# Side-chain changes in a minibinder against a polyhydroxyalkanoic acid system protein

The site on this target, a polyhydroxyalkanoic acid system protein from Planctomycetota, is chemically mixed. Methionines, prolines and other nonpolar residues from its helices, strands and loops lie alongside glutamine, asparagine and threonine. A binder has to cover the oily surface while accommodating the polar groups beside it.

Target sequence (possibly one domain of the protein): MAPLEVRIPHSLETDEIRRRLDQAVTVAREQYASQSGPIAAEWKGDEMHVTVSPMGMKVQASVTVQPKEVLVSVKLPLAATFFSGTIKQNIQEKLTGLLDPAGAKGLS

Starting minibinder: SKKEEYFEELKKIKKAVEELKKVVEKKVKESKDEELKEKVIKILEFAEAGLLVLSLVFFLGNVGYLEEAKEHRKLVEKLIEEVKKL

Predicted starting complex, target first:
């Protein structure tokens, strides 16, 4: 099974991206904990390793912070390949909004 | 709200997938036909993958897939009956 990968360009300092990712995790824990179960997130160097369990199904992802882009990698079962375009698009839209220089509010 | 409607549909899909899982596990336990066992396992894996993807987009904040969620629920319900017939 190959991981699903999405690259999101940005023009921010890496410290600002780290702050926004940490804030996004905090918001997600507050808004979705009852629907997704515990959200595990930890930094290992420039990579944030995330585990969520939507509807009881464990998903592991990583977010790698680089100078000009963020790489999102999600481990999905092979059967999810049929839906991979939908997931890529949604990750792209969410992260593009999060990394907008005007802040997360600028997504819409 | 669309968020509430979508989450309710996800819960219905989860319930249907849990029922499908029980039916598939029974077929796998009772059958000696390896091709049948492989078929029903793949049916379950597809149903689970649809639930996973629809749940992930919801978690990412997109509630625009409500009709797709309803379609997947109906499909899983049909698959329950199809597997029972095998």
């Amino acid at each position: 099974m190959a991981p699903l990968e999405v690259r999101i360009p940005h023009s921010l300092e890496t410290d600002e991206i780290r702050r926004r990712l940490d804030q996004a995790v905090t918001v997600a824990r507050e808004q979705y904990a009852s629907q997704s179960g515990p959200i595990a997130a930890e930094w290992k160097g420039d990579e944030m390793h995330v585990t969520v369990s939507p509807m009881g199904m464990k998903v592991q992802a990583s977010v790698t912070v680089q100078p000009k882009e963020v790489l999102v990698s999600v481990k999905l079962p092979l059967a999810a390949t049929f839906f991979s375009g939908t997931i890529k698009q949604n990750i792209q839209e969410k992260l593009t909004g999060l990394l907008d220089p005007a802040g997360a509010k600028g997504l819409s | 709200s669309k968020k509430e409607e979508y989450f309710e549909e996800l819960k219905k899909i989860k319930k249907a997938v849990e029922e499908l899982k029980k039916v598939v596990e029974k077929k796998v336990k009772e059958s000696k036909d390896e091709e049948l066992k492989e078929k029903v396992i793949k049916i379950l894996e597809f149903a689970e993958a649809g639930l996973l993807v629809l749940s992930l987009v919801f978690f990412l904040g997109n509630v625009g897939y409500l009709e797709e969620a309803k379609e997947h629920r109906k499909l899983v319900e049909k698959l329950i009956e199809e597997v029972k017939k095998l």

All structures and all shifts in binding described here come from computation, and none has been checked by experiment.

The binder faces the target mainly with its second helix, flanked by part of the first helix and a loop. Every change is made in the binder, and each trial is compared with the working design, the best one up to that point.

## Trial 1: F7I/E48D

F7I/E48D leaves predicted affinity about the same. In the first helix, isoleucine rests against target Q35 as phenylalanine did, and in the second, aspartate only grazes target M57, like the glutamate before it. Binder L51 loses contact with target M55. Neither change is kept.

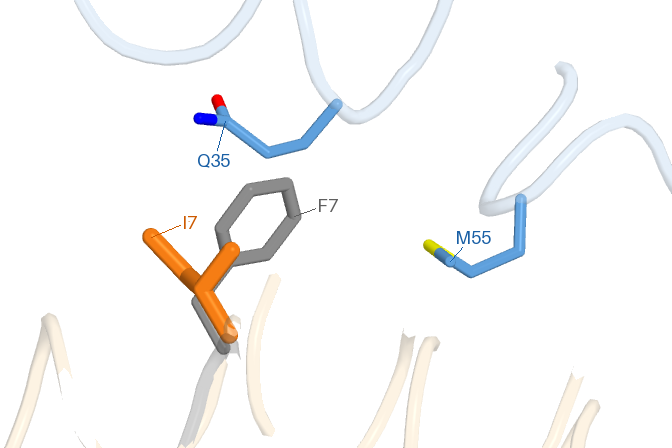
F7I near target Q35 and M55, with the old side chain in gray, the new one in orange and target residues in blue. The close-ups each come from a single predicted structure, whose polar contacts are dashed; the discussion ignores those that don't recur across predictions.

## Trial 2: L51I

With L51I, the design is neither a better nor a poorer predicted binder. Both isomers lie against target M55 and M57 from the second helix, suggesting that these flexible methionines accept either branching pattern. Leucine stays.

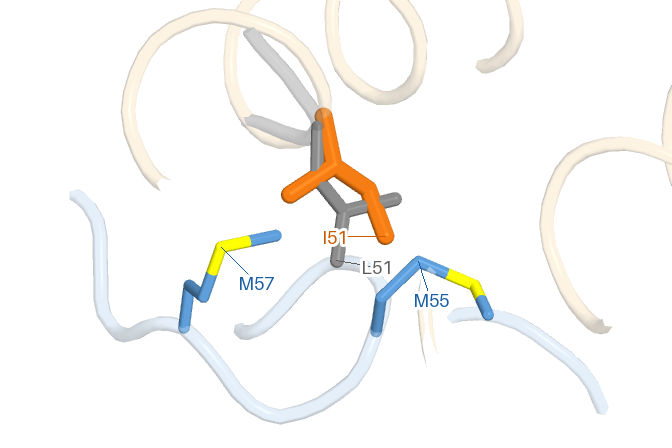
L51I beside target M55 and M57.

## Trial 3: F58Y/L60Q

F58Y/L60Q is computed to be unfavorable. Late in the second helix, Y58 retains the ring's contacts with target Y32 and Q35 and adds a hydrogen bond to Q35. Q60 hydrogen-bonds to target N90 but gives up leucine's packing against N90 and I91. Binder Y65 also loses its hydrogen bond to N90, and binder L51 its contact with target M55. Lost nonpolar packing is a plausible cause, although the changes are not tested separately. Both are discarded.

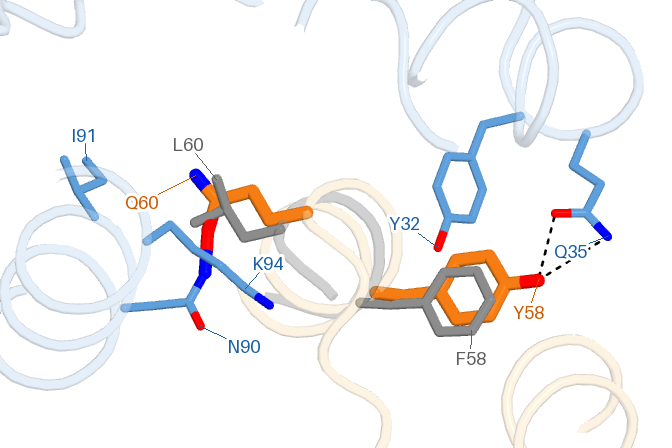
L60Q and F58Y with target Y32, Q35, N90, I91 and K94.

## Trial 4: L10Y/E48R

Predicted affinity falls sharply with L10Y/E48R. Leucine in the first helix sat against target M55, whereas the larger tyrosine only brushes target Q35, P54 and M55. R48 reaches target M57, but binder L51 loses that methionine and binder F59 loses target S36. The bulkier pair may disturb neighboring packing, and neither is retained.

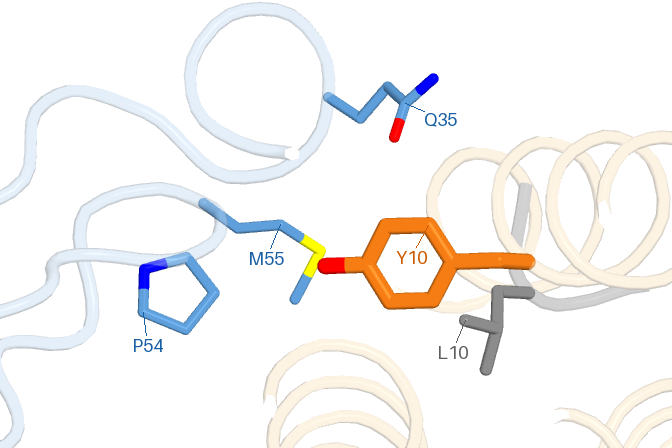
L10Y near target Q35, P54 and M55.

## Trial 5: K3E

K3E is computed to be roughly neutral. This lysine near the binder's N-terminus makes only glancing contact with target Y32, and glutamate makes no persistent contact. The charge here appears to matter little, and K3 remains.

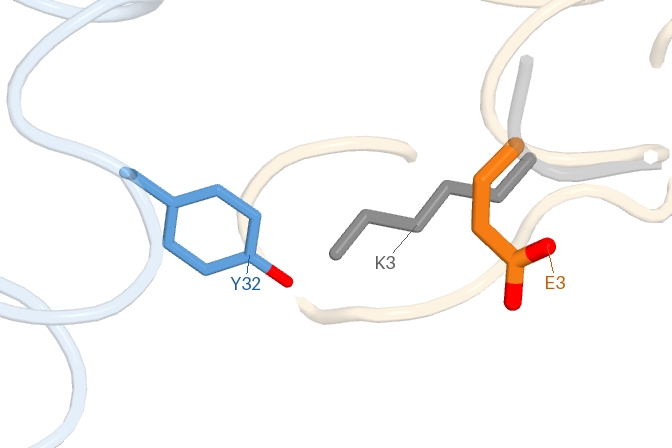
K3E near target Y32.

## Trial 6: L56I

Predicted affinity holds about steady with L56I. In the second helix, isoleucine preserves leucine's contact with target V59 and also reaches target I87, while binder L51 loses target M55. Either aliphatic shape seems to suit these nonpolar neighbors. The working design is unchanged.

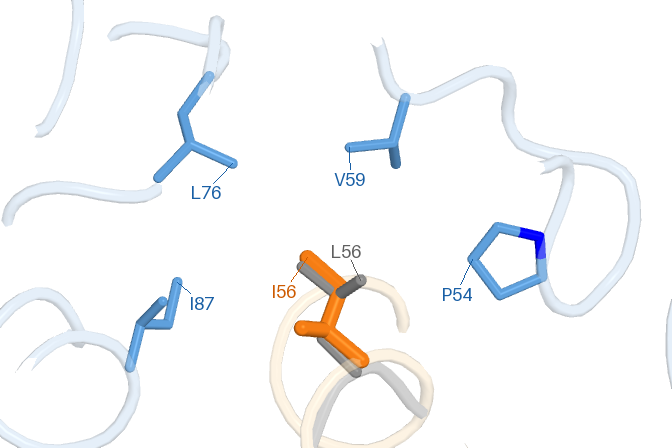
L56I among target P54, V59, L76 and I87.

## Trial 7: S55L/F58Y

S55L/F58Y is expected to be a stronger binder. The small, polar serine in the second helix contacted only target P54, while leucine spans P54, M55 and M57, a nonpolar loop surface well matched to a hydrocarbon side chain. Y58 again keeps its packing on target Y32 and Q35 and adds a hydrogen bond to Q35. Binder F59 exchanges target I39 and V52 for Q35 and P54, and binder L10 loses target M55.

Better coverage of the loop and the new hydrogen bond could both contribute. The presence of F58Y here also makes L60Q the likelier liability in trial 3. Both changes enter the working design.

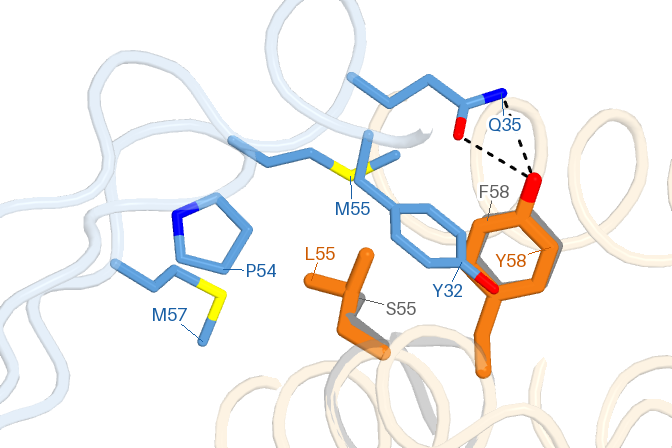
S55L and F58Y with target Y32, Q35, P54, M55 and M57.

## Trial 8: V57L

V57L is predicted to destabilize the complex. Valine in the second helix lies against target N90, and leucine extends to target T86 as well. However, binder Y65 loses its hydrogen bond to N90, and binder F46 and L60 lose contact with target F82 and K94, respectively. In this setting the longer side chain may unsettle its neighbors, so valine is retained.

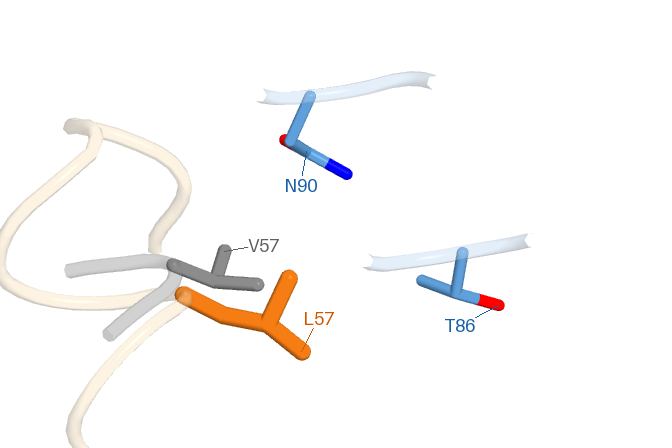
V57L beside target T86 and N90.

## Trial 9: A49N

A49N gives a much poorer predicted binder. The alanine methyl group, on the second helix, nestles against target A79, A80 and F83. Asparagine keeps the alanine contacts but loses F83 and forms no hydrogen bond to the target. Its amide is probably too large and polar for this close, nonpolar fit. The change is dropped.

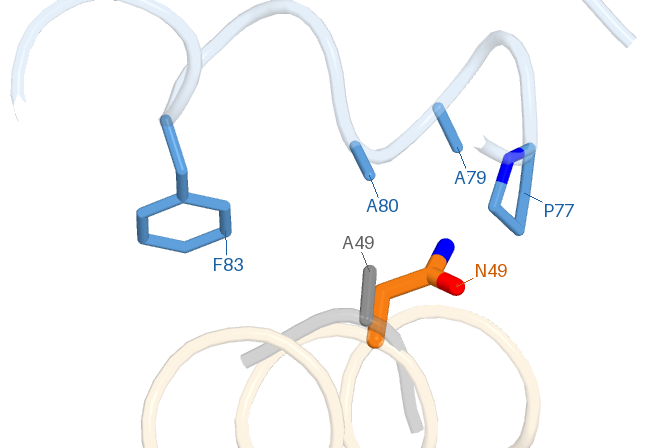
A49N among target P77, A79, A80 and F83.

## Trial 10: L52Q

Predicted affinity falls with L52Q. Glutamine keeps this second-helix position in contact with target M57 and P77 and adds a hydrogen bond to the backbone of target K58, while binder L56 loses target V59. The bond apparently does not repay the cost of taking an amide out of water and into nonpolar surroundings. Leucine stays.

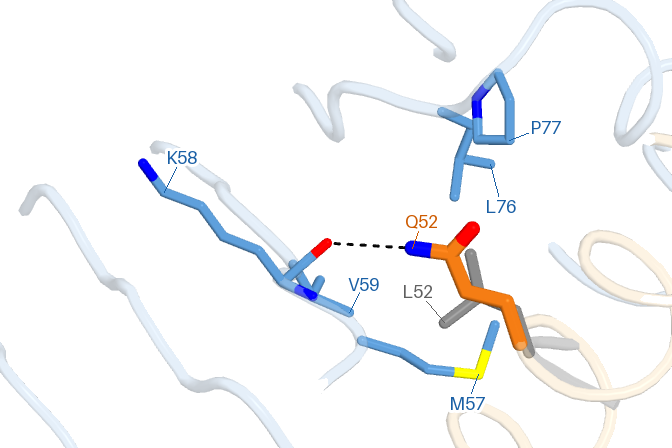
L52Q with target M57, K58, V59, L76 and P77.

## Trial 11: V53F

V53F is predicted to stabilize the complex. Valine, midway along the second helix, contacts target F83 and I87, and phenylalanine keeps both while adding target T86. The ring probably covers more of this largely nonpolar helix face, and it does so without displacing other contacts. F53 joins L55 and Y58 in the working design.

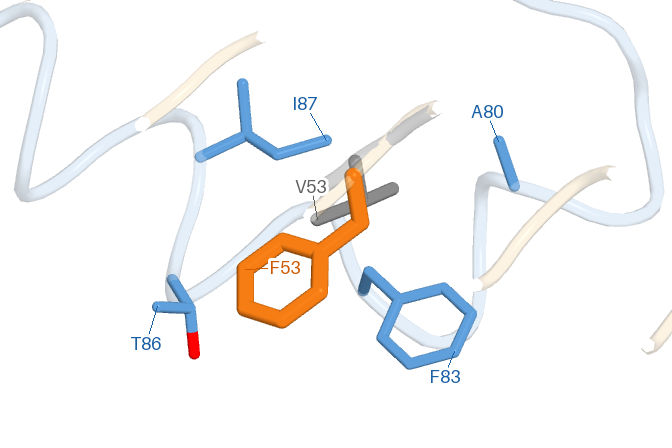
V53F with target A80, F83, T86 and I87.

## Trial 12: L51E

The L51E variant is expected to be a weaker binder. Glutamate still lies against target M57, but it places a charge beside a methionine that cannot neutralize it. Binder K14 loses its hydrogen bond to the backbone of target M55, although binder L10 and K11 gain contact with that residue. Together with the neutral L51I, this suggests that nonpolar character matters more here than exact shape. L51 is kept.

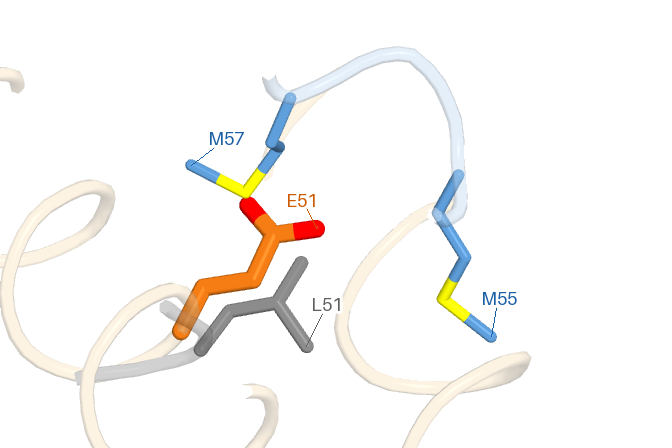
L51E beside target M55 and M57.

## Trial 13: L10R

L10R is computed to be strongly unfavorable. Leucine now only skims target M55, and arginine gains a hydrogen bond to target Q35. Binder F7 loses its packing on M55, and binder K14 its hydrogen bond to that residue's backbone. Binder L51 shifts from target M57 to M55, and binder L52 gains target V59. As may also be true of tyrosine in trial 4, a larger, more polar residue seems to disturb how the first helix sits against the loop. The change is rejected.

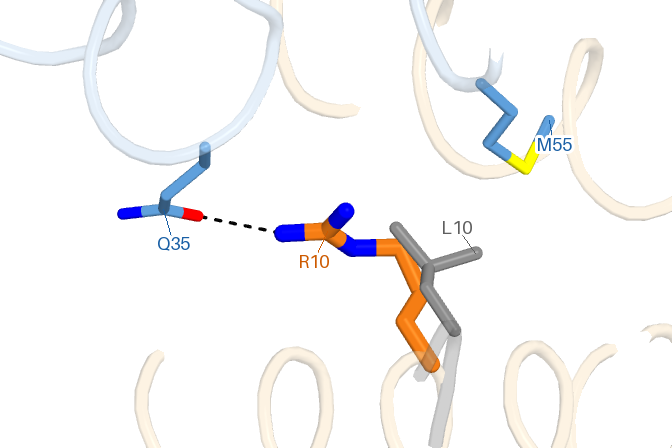
L10R near target Q35 and M55.

## Trial 14: E48M/Y58D

With E48M/Y58D, predicted affinity falls steeply. M48 makes fuller contact with target M57 than glutamate did. D58 still touches target Y32 and hydrogen-bonds to Q35, but lacks tyrosine's packing on Q35 and its backbone hydrogen bond with Y32. Binder F7 and K14 lose their packing and hydrogen bond, respectively, to target M55, and binder F46 loses target F83. New contacts from binder E18, L51 and L52 evidently do not compensate. Removal of the ring is a plausible cause, but M48 may share responsibility. Neither is adopted.

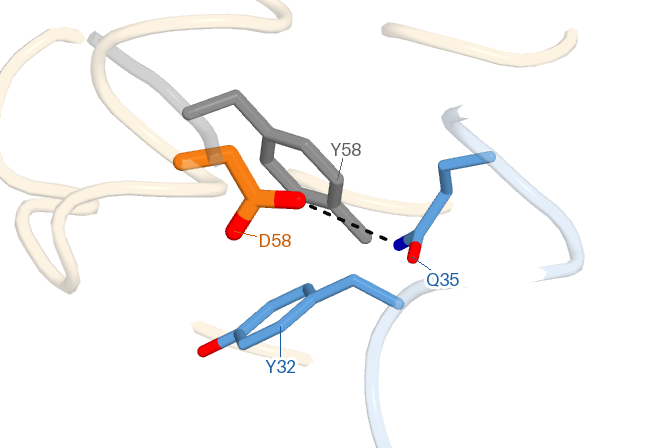
Y58D with target Y32 and Q35.

## Trial 15: G50W/V57L

G50W/V57L has little net effect on predicted affinity. Tryptophan packs against target F83, which the second-helix glycine scarcely reached, and L57 again contacts target T86 and N90. Binder K3 gains a hydrogen bond to target Y32, but binder F46 and A49 lose F83, and binder L56 loses target I87. Tryptophan may largely replace existing contacts. Either it or F53 could explain why the cost of V57L in trial 8 is not apparent here. The working design stands.

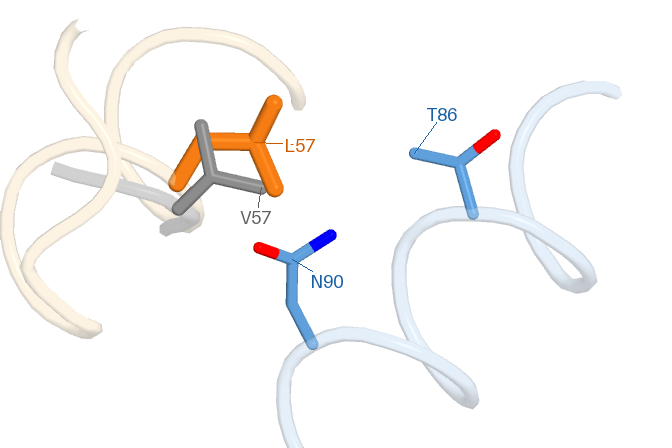
V57L next to target T86 and N90.

## Trial 16: K14V

K14V is a poorer predicted binder. From the first helix, lysine both lies against target M55 and hydrogen-bonds to its backbone. Valine retains the packing, and binder L10 gains contact with M55, but the hydrogen bond is gone. Its loss is the likely cause, perhaps compounded by valine's lower helix propensity. Lysine stays.

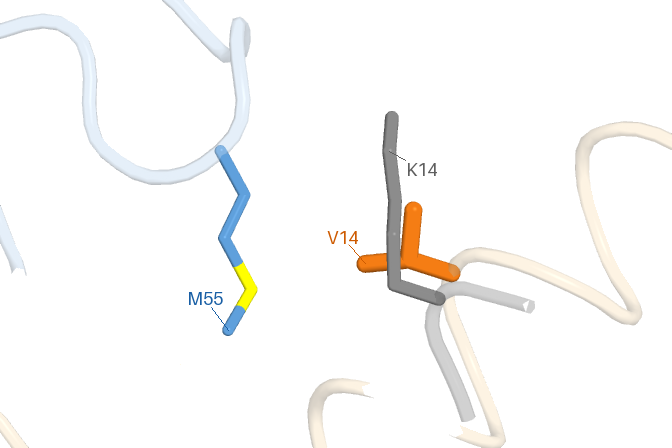
K14V beside target M55.

## The resulting design

The best design overall carries V53F/S55L/F58Y. It is expected to be a much stronger binder than the starting design, and its interface is modelled with confidence.

Final sequence: SKKEEYFEELKKIKKAVEELKKVVEKKVKESKDEELKEKVIKILEFAEAGLLFLLLVYFLGNVGYLEEAKEHRKLVEKLIEEVKKL

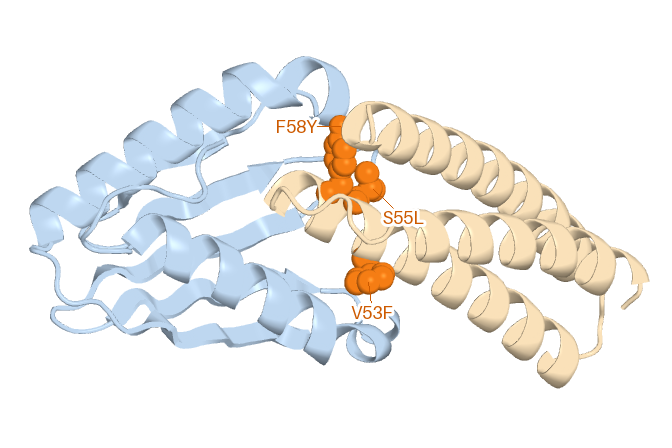
The final complex, with the target in pale blue, the binder in pale orange and side chains that differ from the start as orange spheres.

## What this target wants from a binder

The predictions favor a nonpolar face on the binder's second helix. Against the target helix bearing A79, A80, F83, T86 and I87, they prefer a small alanine at binder position 49 and phenylalanine at 53. Around target P54, M55, M57, V59 and P77, they favor aliphatic residues at binder positions 51, 52, 55 and 56, with isoleucine tolerated at 51 and 56. Tyrosine at binder position 58 suits target Y32 and Q35, although its benefit appears only together with L55.

Near target N90 and I91, the predictions support keeping binder V57 and L60, the latter on evidence from a paired change. Binder F46, F59, N62 and Y65 also contact the target but were never varied. On the first helix, the predictions favor leucine at position 10, despite its slight direct contact, and lysine at 14, which can reach the backbone of target M55.

They disfavor polar or charged groups at binder positions 49, 51 and 52 and large polar residues at 10. Variants that remove the ring at 58 or the leucine at 60 also fare worse. In these models, a new hydrogen bond does not make up for disrupting a good nonpolar fit.